# Reading an antibody interface on a Lysinibacillus protein

A tyrosine on a loop, flanked by an aspartate and a lysine, is the landmark of this site on a DUF4183 domain-containing protein from Lysinibacillus. The binder is an antibody Fv, with VH and VL each numbered sequentially. Every structure and outcome here is computed, with effects judged by comparing modelled interfaces, and nothing is measured.

Target: MSIINHQSNLSKPFLSIPELNKNEQTLFKIPKKATIFEYYSVSDGYKKIFTNNDSLSGYGEQKIQDTENVSLYNLFINGVLQPSATYKIEDEKLILTTDDVPIKGSPIILQMILI

Starting Fv: VH: EVQLQESGPSLVKPSQTLSLTCSVTGDSITIDYISWIRKFPGNKLEYMGYILDDGSTNYHPSLKSRISITRDTSKNQYYLQLNSVTTEDTATYYCASNSAMVWGAGTTVTVSS VL: DIVLTQSPATLSVTPGDSVSLSCRASQSVNKLLHWYQQKSHESPRLLIKYASSLQSGIPSRFSGSGSGTDFTLSINSVETEDFGMYFCQQNQDDPRTFGGGTKLEIK

Predicted complex (target, then binder):
């Protein structure tokens, strides 16, 4: 059965495909999955500072994480993405910096994306 | 953490003004508003009103003519004033913060001659 | 004013029983309904916020459900420290209001 190893020797006279080095092989790797943590709360119509005590249980008990641990924040109030200039994160608190307060009952969703 | 403590007289005569103080200690910068709530004999609770961090107030309509909630932010103190009290104002009075998540210990006030 | 009607007024149980407490609102409060416990000689303690979210530090035997006008607080396997008063409270509308309470007592 030595003929079973008969290789197709039909190499076509084509340009060789360059071999990718280890670093270039990394560049063609499937894009990294992002890890998403989500903090959920609800506006009472008065609060501008949201802490982990304000979180809703049953939606994953996600903590507000400070900036050194998070690549990107997205804040949604009543389903609307908020500009980053309208809030800040410090000391595990979400602080709204606008004069307006979210309408009572509005869902507050802070996405924390780690890459 | 925030801690709240009510203080004031335990006995007030009918027709007088009840004045109570809520003293706030701890991390008061996170307080958005302070509420006053009372519990009557018989375990009925009444949400009397609240004061926001900008000084604006909201009062229970049945109390609106007699109630005043004020504050002194330099002392971290909040005040309840209830004018023209009757024996029906006998209750335990509480201050509470952050949508009534943190409550003071309460102070019992008896209105009696 | 939104009236919150709690039932039963008194509930007598043996430790280990599972119980449900009802709160019915005269008009919709959406999910802006909260549950408090008050034991003798103590201040009220928040148990459940926004109908179903368990407050930090509260035992998992407590749970809440409902939206709109009908709400339930459930206690799975009542313990001796659970006896006391239970109040629902809404902040959908001003004035904010409490229910009349349910007394949970030992049988």
């Amino acid at each position: 059965m030595s003929i079973i190893n008969h290789q197709s020797n039909l190499s076509k006279p084509f340009l060789s495909i360059p071999e990718l080095n280890k670093n270039e092989q990394t560049l063609f790797k499937i894009p990294k999955k992002a890890t998403i943590f989500e903090y959920y709360s609800v506006s009472d119509g008065y609060k501008k500072i949201f802490t982990n005590n304000d979180s809703l249980s049953g939606y994953g008990e996600q903590k507000i994480q400070d900036t050194e641990n998070v690549s990107l924040y997205n804040l949604f109030i009543n389903g609307v993405l908020q500009p980053s200039a309208t809030y800040k994160i410090e000391d595990e608190k979400l602080i709204l910096t606008t004069d307006d307060v979210p309408i009572k009952g509005s869902p507050i969703i802070l996405q924390m994306i780690l890459i | 953490e925030v801690q709240l403590q009510e203080s004031g007289p335990s006995l007030v005569k009918p027709s007088q003004t009840l004045s109570l103080t809520c003293s706030v200690t701890g991390d008061s910068i996170t307080i958005d508003y302070i509420s006053w709530i009372r519990k009557f004999p018989g375990n009925k609770l009444e949400y009397m009103g609240y004061i926001l961090d900008d000084g604006s107030t909201n009062y229970h309509p049945s109390l609106k003519s007699r109630i005043s909630i004020t504050r002194d932010t330099s002392k971290n103190q909040y005040y309840l004033q209830l004018n023209s009290v009757t024996t029906e104002d006998t209750a335990t009075y509480y201050c509470a913060s952050n949508s009534a998540m943190v409550w003071g210990a309460g102070t019992t006030v008896t209105v009696s001659s | 004013d939104i009236v919150l009607t709690q039932s039963p007024a008194t509930l007598s149980v043996t430790p280990g029983d599972s119980v449900s407490l009802s709160c019915r609102a005269s008009q919709s409060v959406n999910k802006l309904l909260h549950w408090y416990q008050q034991k003798s000689h103590e201040s009220p303690r928040l148990l459940i916020k926004y109908a179903s979210s368990l407050q930090s530090g509260i035992p998992s035997r407590f749970s809440g459900s409902g939206s709109g006008t009908d709400f339930t607080l459930s206690i799975n396997s009542v313990e001796t420290e659970d006896f006391g008063m239970y109040f629902c409270q809404q902040n959908q509308d001003d004035p904010r209001t409490f229910g009349g309470g349910t007394k949970l007592e030992i049988k």

That tyrosine, target Tyr46, starts among VH Tyr33, Tyr50 and Leu52. VH also pairs aspartates with target Lys47 and Lys93, while VL meets target Val42, Lys104 and the stretch from Asn53 to Ser57. Each candidate is built on and compared with the template, the best design so far.

## The light-chain loops and CDR-H1

What does VL p.Ser53Gln/p.Leu54Tyr do in CDR-L2?

Result: Predicted affinity falls. In the template, VL Ser53 rests against target Leu56 and hydrogen-bonds to Ser57, which the backbone of VL Leu54 also engages. Larger side chains may crowd this close fit, but the model cannot place the candidate reliably, and neither mutation is isolated.

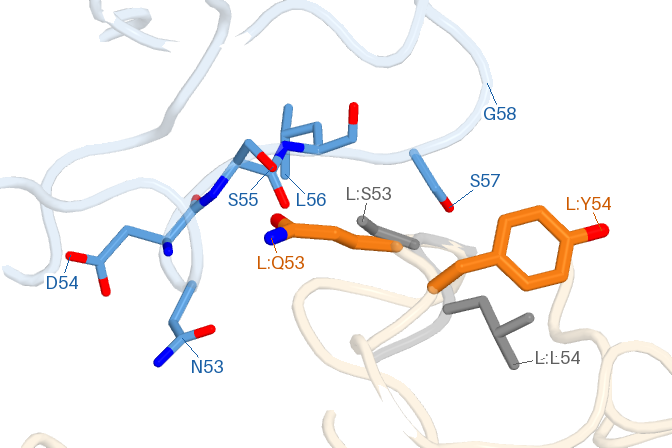
VL p.Ser53Gln/p.Leu54Tyr overlaid on the template's pose by target Asn53 to Gly58, with old side chains gray, new ones orange and target residues blue. Here and below, any dashes link polar atoms that lie close in one sampled model; only those that persist from model to model count as bonds in the text.

How does VL p.Asn91Arg fare in CDR-L3?

Result: It is expected to hurt. VL Asn91 hydrogen-bonds through its backbone to target Lys104. A long, positive arginine could be unwelcome beside that lysine, though the candidate's pose is too uncertain to tell.

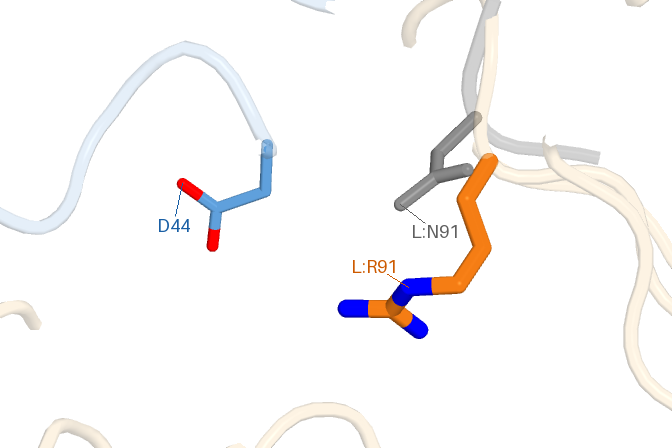
VL p.Asn91Arg, shown with target Asp44.

What about VH p.Thr30Gly/p.Asp32Val in CDR-H1?

Result: The pair is predicted to be damaging. VH Thr30 leans on target Lys93, and VH Asp32 forms a salt bridge with target Lys47. Glycine has no side chain to offer and valine no charge, so either loss could matter. No dependable pose emerges.

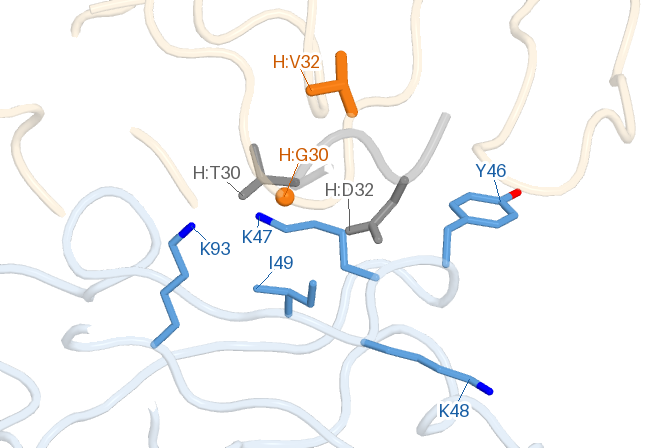
VH p.Thr30Gly/p.Asp32Val with target Tyr46 to Ile49 and Lys93.

What happens with VL p.Leu32Trp in CDR-L1?

Result: Computed binding goes up sharply. The leucine touches only target Lys104, whereas tryptophan spreads over Asp44, Lys104 and Gly105. Its broad ring probably covers surface that leucine cannot reach. VH Asp32 also gains a hydrogen bond to the backbone of target Lys48. This candidate becomes the template.

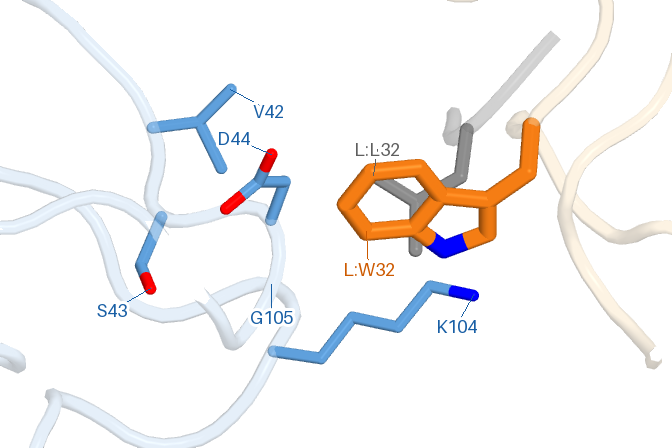
VL p.Leu32Trp with target Val42 to Asp44, Lys104 and Gly105.

## Around target Asp44 and Asn53

How does the Fv respond to VH p.Tyr33Arg/p.Ser99Asp?

Result: The change is predicted to be advantageous. VH Tyr33 in CDR-H1 and Ser99 in CDR-H3 both hydrogen-bond to target Asp44, and Tyr33 also lies against Tyr46. Now Arg33 makes a salt bridge with Asp44, while Asp99 has no lasting target contact.

Nearby, VH Asp53 replaces VH Tyr50 as a hydrogen-bond partner of target Tyr46. VH Asp32 loses its Lys48 bond and settles against Tyr46, close to the like-charged Asp44. The new salt bridge is a plausible source of the gain, but the mutations are not tested separately. Both are carried into the template.

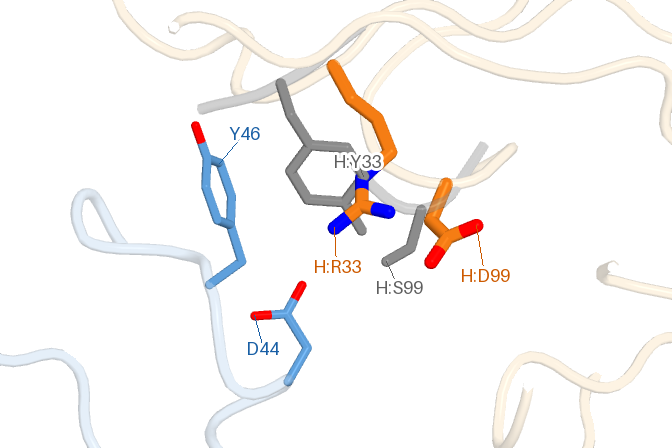
VH p.Tyr33Arg/p.Ser99Asp with target Asp44 and Tyr46.

What comes of combining VH p.Asp32Tyr with VL p.Lys49Tyr?

Result: The combination is predicted to be tolerated, with about the same outcome as the template, which stays. VH Tyr32 gives up the salt bridge to target Lys47, but hydrogen-bonds to Asp44 and lies along Asp44, Tyr46 and Lys47. In the VL framework, Tyr49 keeps the lysine's hydrogen bonds to the backbone of target Asn53 and Ser55, trading contact with Leu56 for Asp54 and Ser55. VH Arg33 loses its salt bridge, so gains and losses may cancel.

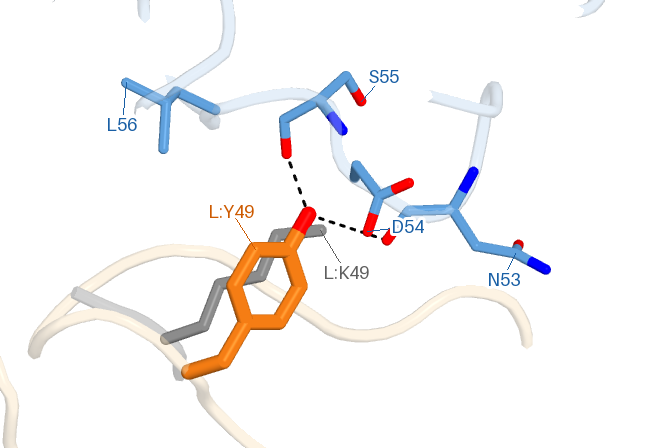
VL p.Lys49Tyr, one of this candidate's mutations, with target Asn53 to Leu56.

And VL p.Lys49Tyr alone?

Result: This candidate is less likely to bind, by the model. Here the tyrosine keeps the bond to the backbone of target Ser55 but misses Asn53. VH Met101 loses touch with target Asn53 too, and VL Ser53 drops a hydrogen bond to Ser57. A flexible lysine may suit this run of backbone better than a rigid ring.

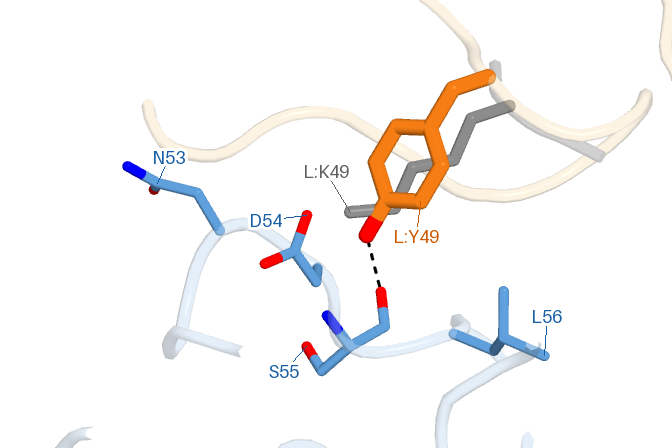
VL p.Lys49Tyr with target Asn53 to Leu56.

What does reversing a charge with VH p.Asp32Arg do?

Result: Predicted affinity falls steeply. Arginine might seem a match for nearby target Asp44, but it replaces the partner of Lys47 and adds a positive charge next to VH Arg33. Repulsion is a reasonable guess, though the model finds no trustworthy pose.

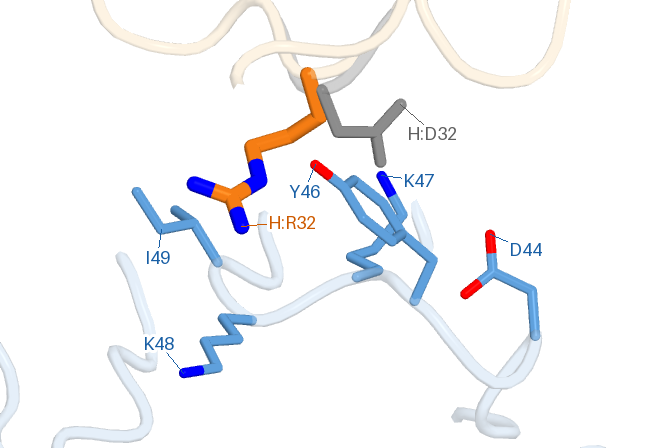
VH p.Asp32Arg overlaid on the template's pose, with target Asp44 and Tyr46 to Ile49.

## The flanks of the site

Does the side chain matter in VL p.Leu54Ser?

Result: The mutation is expected to hurt. Serine makes the same backbone hydrogen bond to target Ser57 as leucine, so the contacts do not explain the drop. Leucine may help support CDR-L2 itself.

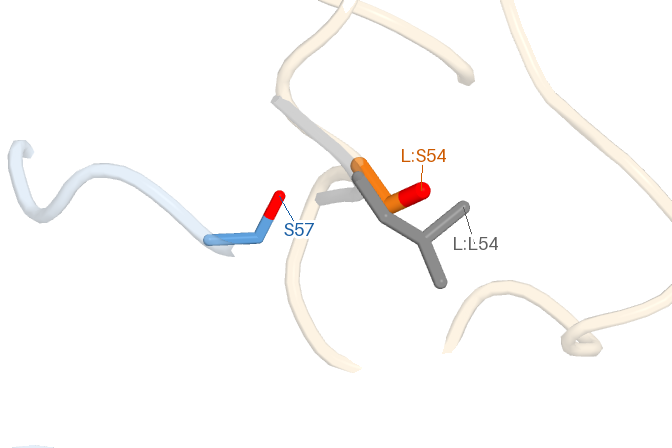
VL p.Leu54Ser with target Ser57.

How does VH p.Asp27Glu fare together with VL p.Arg96Trp?

Result: Computed binding goes down a long way. VH Asp27 in CDR-H1 forms a salt bridge with target Lys93, which Glu27 does not hold here. In CDR-L3, Trp96 removes a positive charge near target Lys104 but only grazes Tyr46. VH Asp32 and Asp53 lose contacts with that tyrosine, and Asp32 ends up near the like-charged target Asp54. This suggests a shifted interface, which new contacts from VH Thr30 do not rescue.

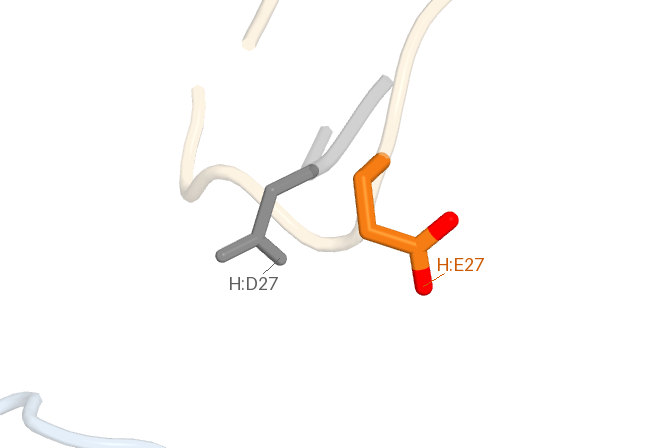
VH p.Asp27Glu, with the template laid onto the candidate's pose and no target residue close enough to draw.

## The rim of the target's Tyr46 loop

What does VH p.Asp32Tyr do by itself?

Result: Predicted affinity drops. The ring again lies along target Asp44, Tyr46 and Lys47 and hydrogen-bonds to Asp44. However, the Lys47 salt bridge goes, and VH Asp53 lets go of Tyr46. The charge pair may be worth more than the added surface. The contacts do not fully explain why this mutation and VL p.Lys49Tyr each hurt the prediction alone yet break even together.

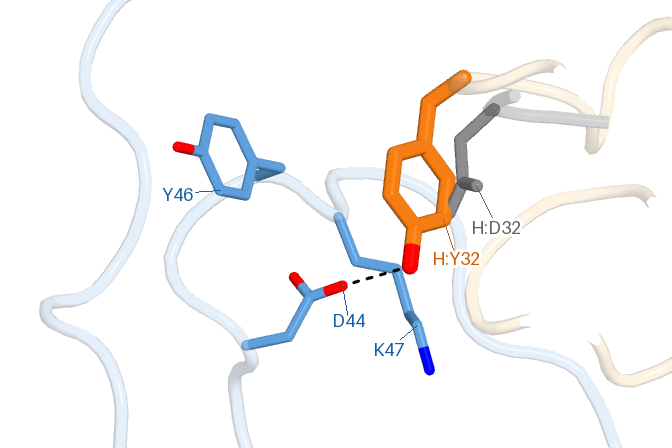
VH p.Asp32Tyr with target Asp44, Tyr46 and Lys47.

What about VH p.Asp54Ser/p.Ala100Leu?

Result: The pair is predicted to be severely damaging. VH Asp54 in CDR-H2 only brushes target Tyr46, and Ala100 in CDR-H3 has no regular target contact. With no reliable pose for the candidate, contacts cannot account for so large an effect.

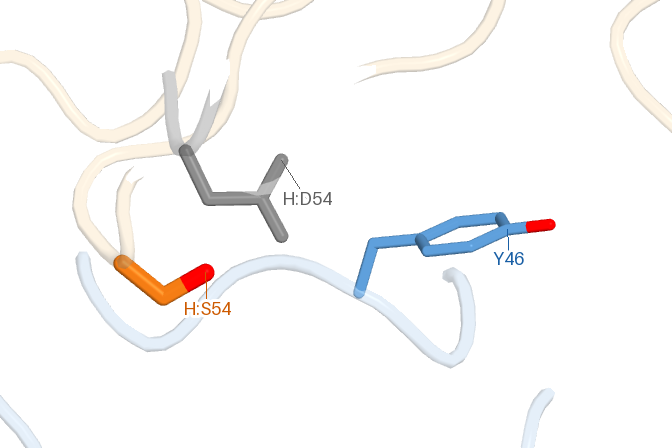
VH p.Asp54Ser, one of this candidate's mutations, with target Tyr46.

## Across the VL and VH faces

How does VL p.Lys49Tyr/p.Leu54Ile turn out?

Result: By the model, the Fv is less likely to bind. Ile54 preserves the backbone bond to target Ser57. Tyr49 holds target Ser55 but misses Asn53 and Leu56, and VL Ser53 again loses a bond to Ser57. This resembles p.Lys49Tyr alone, so the isoleucine's share is unclear.

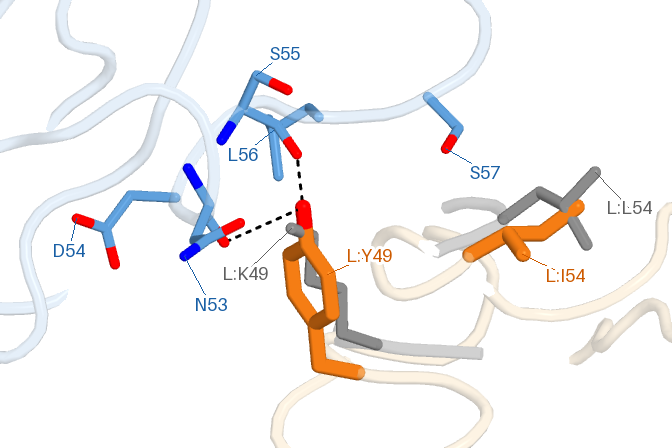
VL p.Lys49Tyr/p.Leu54Ile with target Asn53 to Ser57.

What follows from VH p.Asp27Glu/p.Asp32Tyr?

Result: The combination is expected to hurt. This time Glu27 keeps the salt bridge with target Lys93, so the longer acid can fit. Tyr32 again trades the Lys47 salt bridge for ring contacts and a hydrogen bond to target Asp44. That mutation lowers predicted affinity alone and may explain the outcome here.

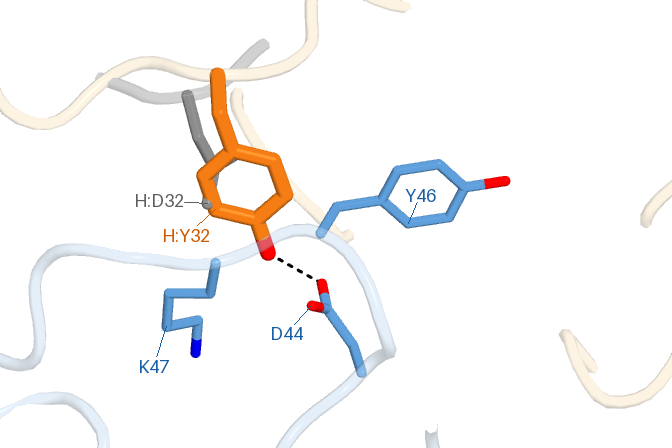
VH p.Asp32Tyr, one of this candidate's mutations, with target Asp44, Tyr46 and Lys47.

What is the effect of VL p.Trp32Leu/p.Asn91Phe?

Result: Computed binding goes down heavily. In the template, VL Trp32 covers target Val42, Ser43, Asp44 and Lys104, and the backbone of VL Asn91 bonds to Lys104. Restoring leucine probably surrenders the earlier gain. The pose is unresolved, leaving the phenylalanine's role unknown.

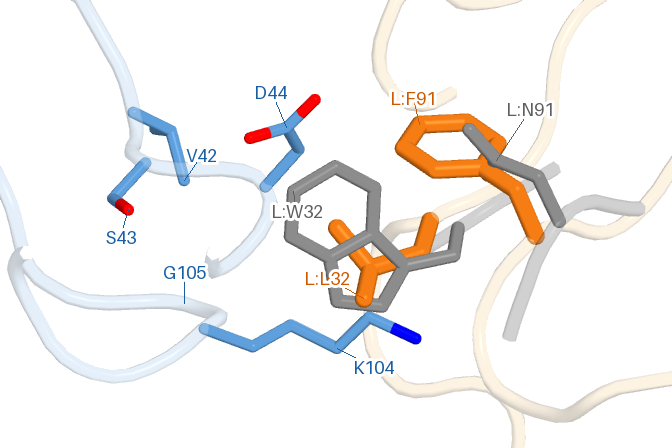
VL p.Trp32Leu/p.Asn91Phe with target Val42 to Asp44, Lys104 and Gly105.

What does VH p.Ala100Leu do on its own?

Result: Predicted affinity declines. Neither alanine nor leucine holds a steady target contact, but VH Arg33 loses its salt bridge with target Asp44. The added bulk may disturb neighboring side chains indirectly.

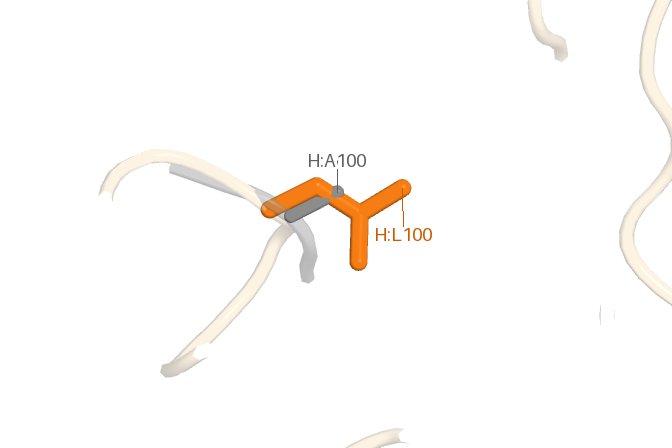
VH p.Ala100Leu, with no target residue close enough to draw.

## The whole interface

The best design carries VL p.Leu32Trp and VH p.Tyr33Arg/p.Ser99Asp. Its predicted binding is far better than the starting Fv's, and the model is moderately confident in its interface.

Final Fv: VH: EVQLQESGPSLVKPSQTLSLTCSVTGDSITIDRISWIRKFPGNKLEYMGYILDDGSTNYHPSLKSRISITRDTSKNQYYLQLNSVTTEDTATYYCASNDAMVWGAGTTVTVSS VL: DIVLTQSPATLSVTPGDSVSLSCRASQSVNKWLHWYQQKSHESPRLLIKYASSLQSGIPSRFSGSGSGTDFTLSINSVETEDFGMYFCQQNQDDPRTFGGGTKLEIK

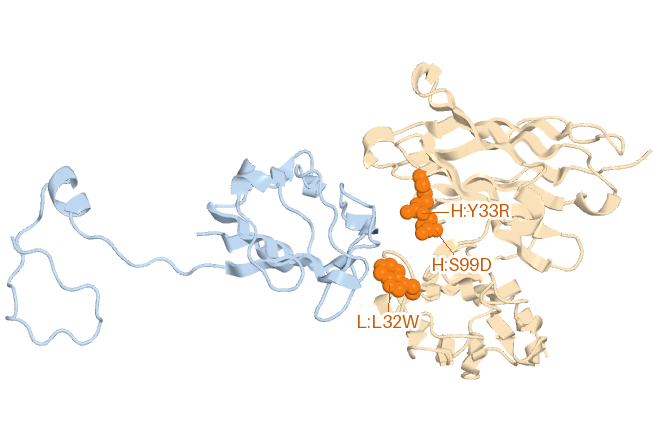
The final complex, with the target pale blue, the binder pale orange and side chains that differ from the start as orange spheres.

So what does this target want? The predictions favor, most clearly, a broad aromatic at VL 32, where tryptophan spans the surface from target Val42 to Asp44 and reaches Lys104. They also favor complementary charges in CDR-H1: an acid at VH 27 for target Lys93, aspartate at VH 32 for Lys47, and arginine at VH 33 for Asp44, the last tested only alongside VH Asp99. VH Leu52 and Asp53 hold target Tyr46.

Along target Asn53 to Ser57, the model prefers the original VL Lys49, Ser53 and Leu54, which hydrogen-bond largely to or through backbone. The backbones of VL Asn91 and Gln92 engage target Lys104.

The predictions argue against arginine at VH 32 or VL 91, a lone tyrosine swap at VH 32 or VL 49, serine at VL 54, and leucine in place of the small alanine at VH 100.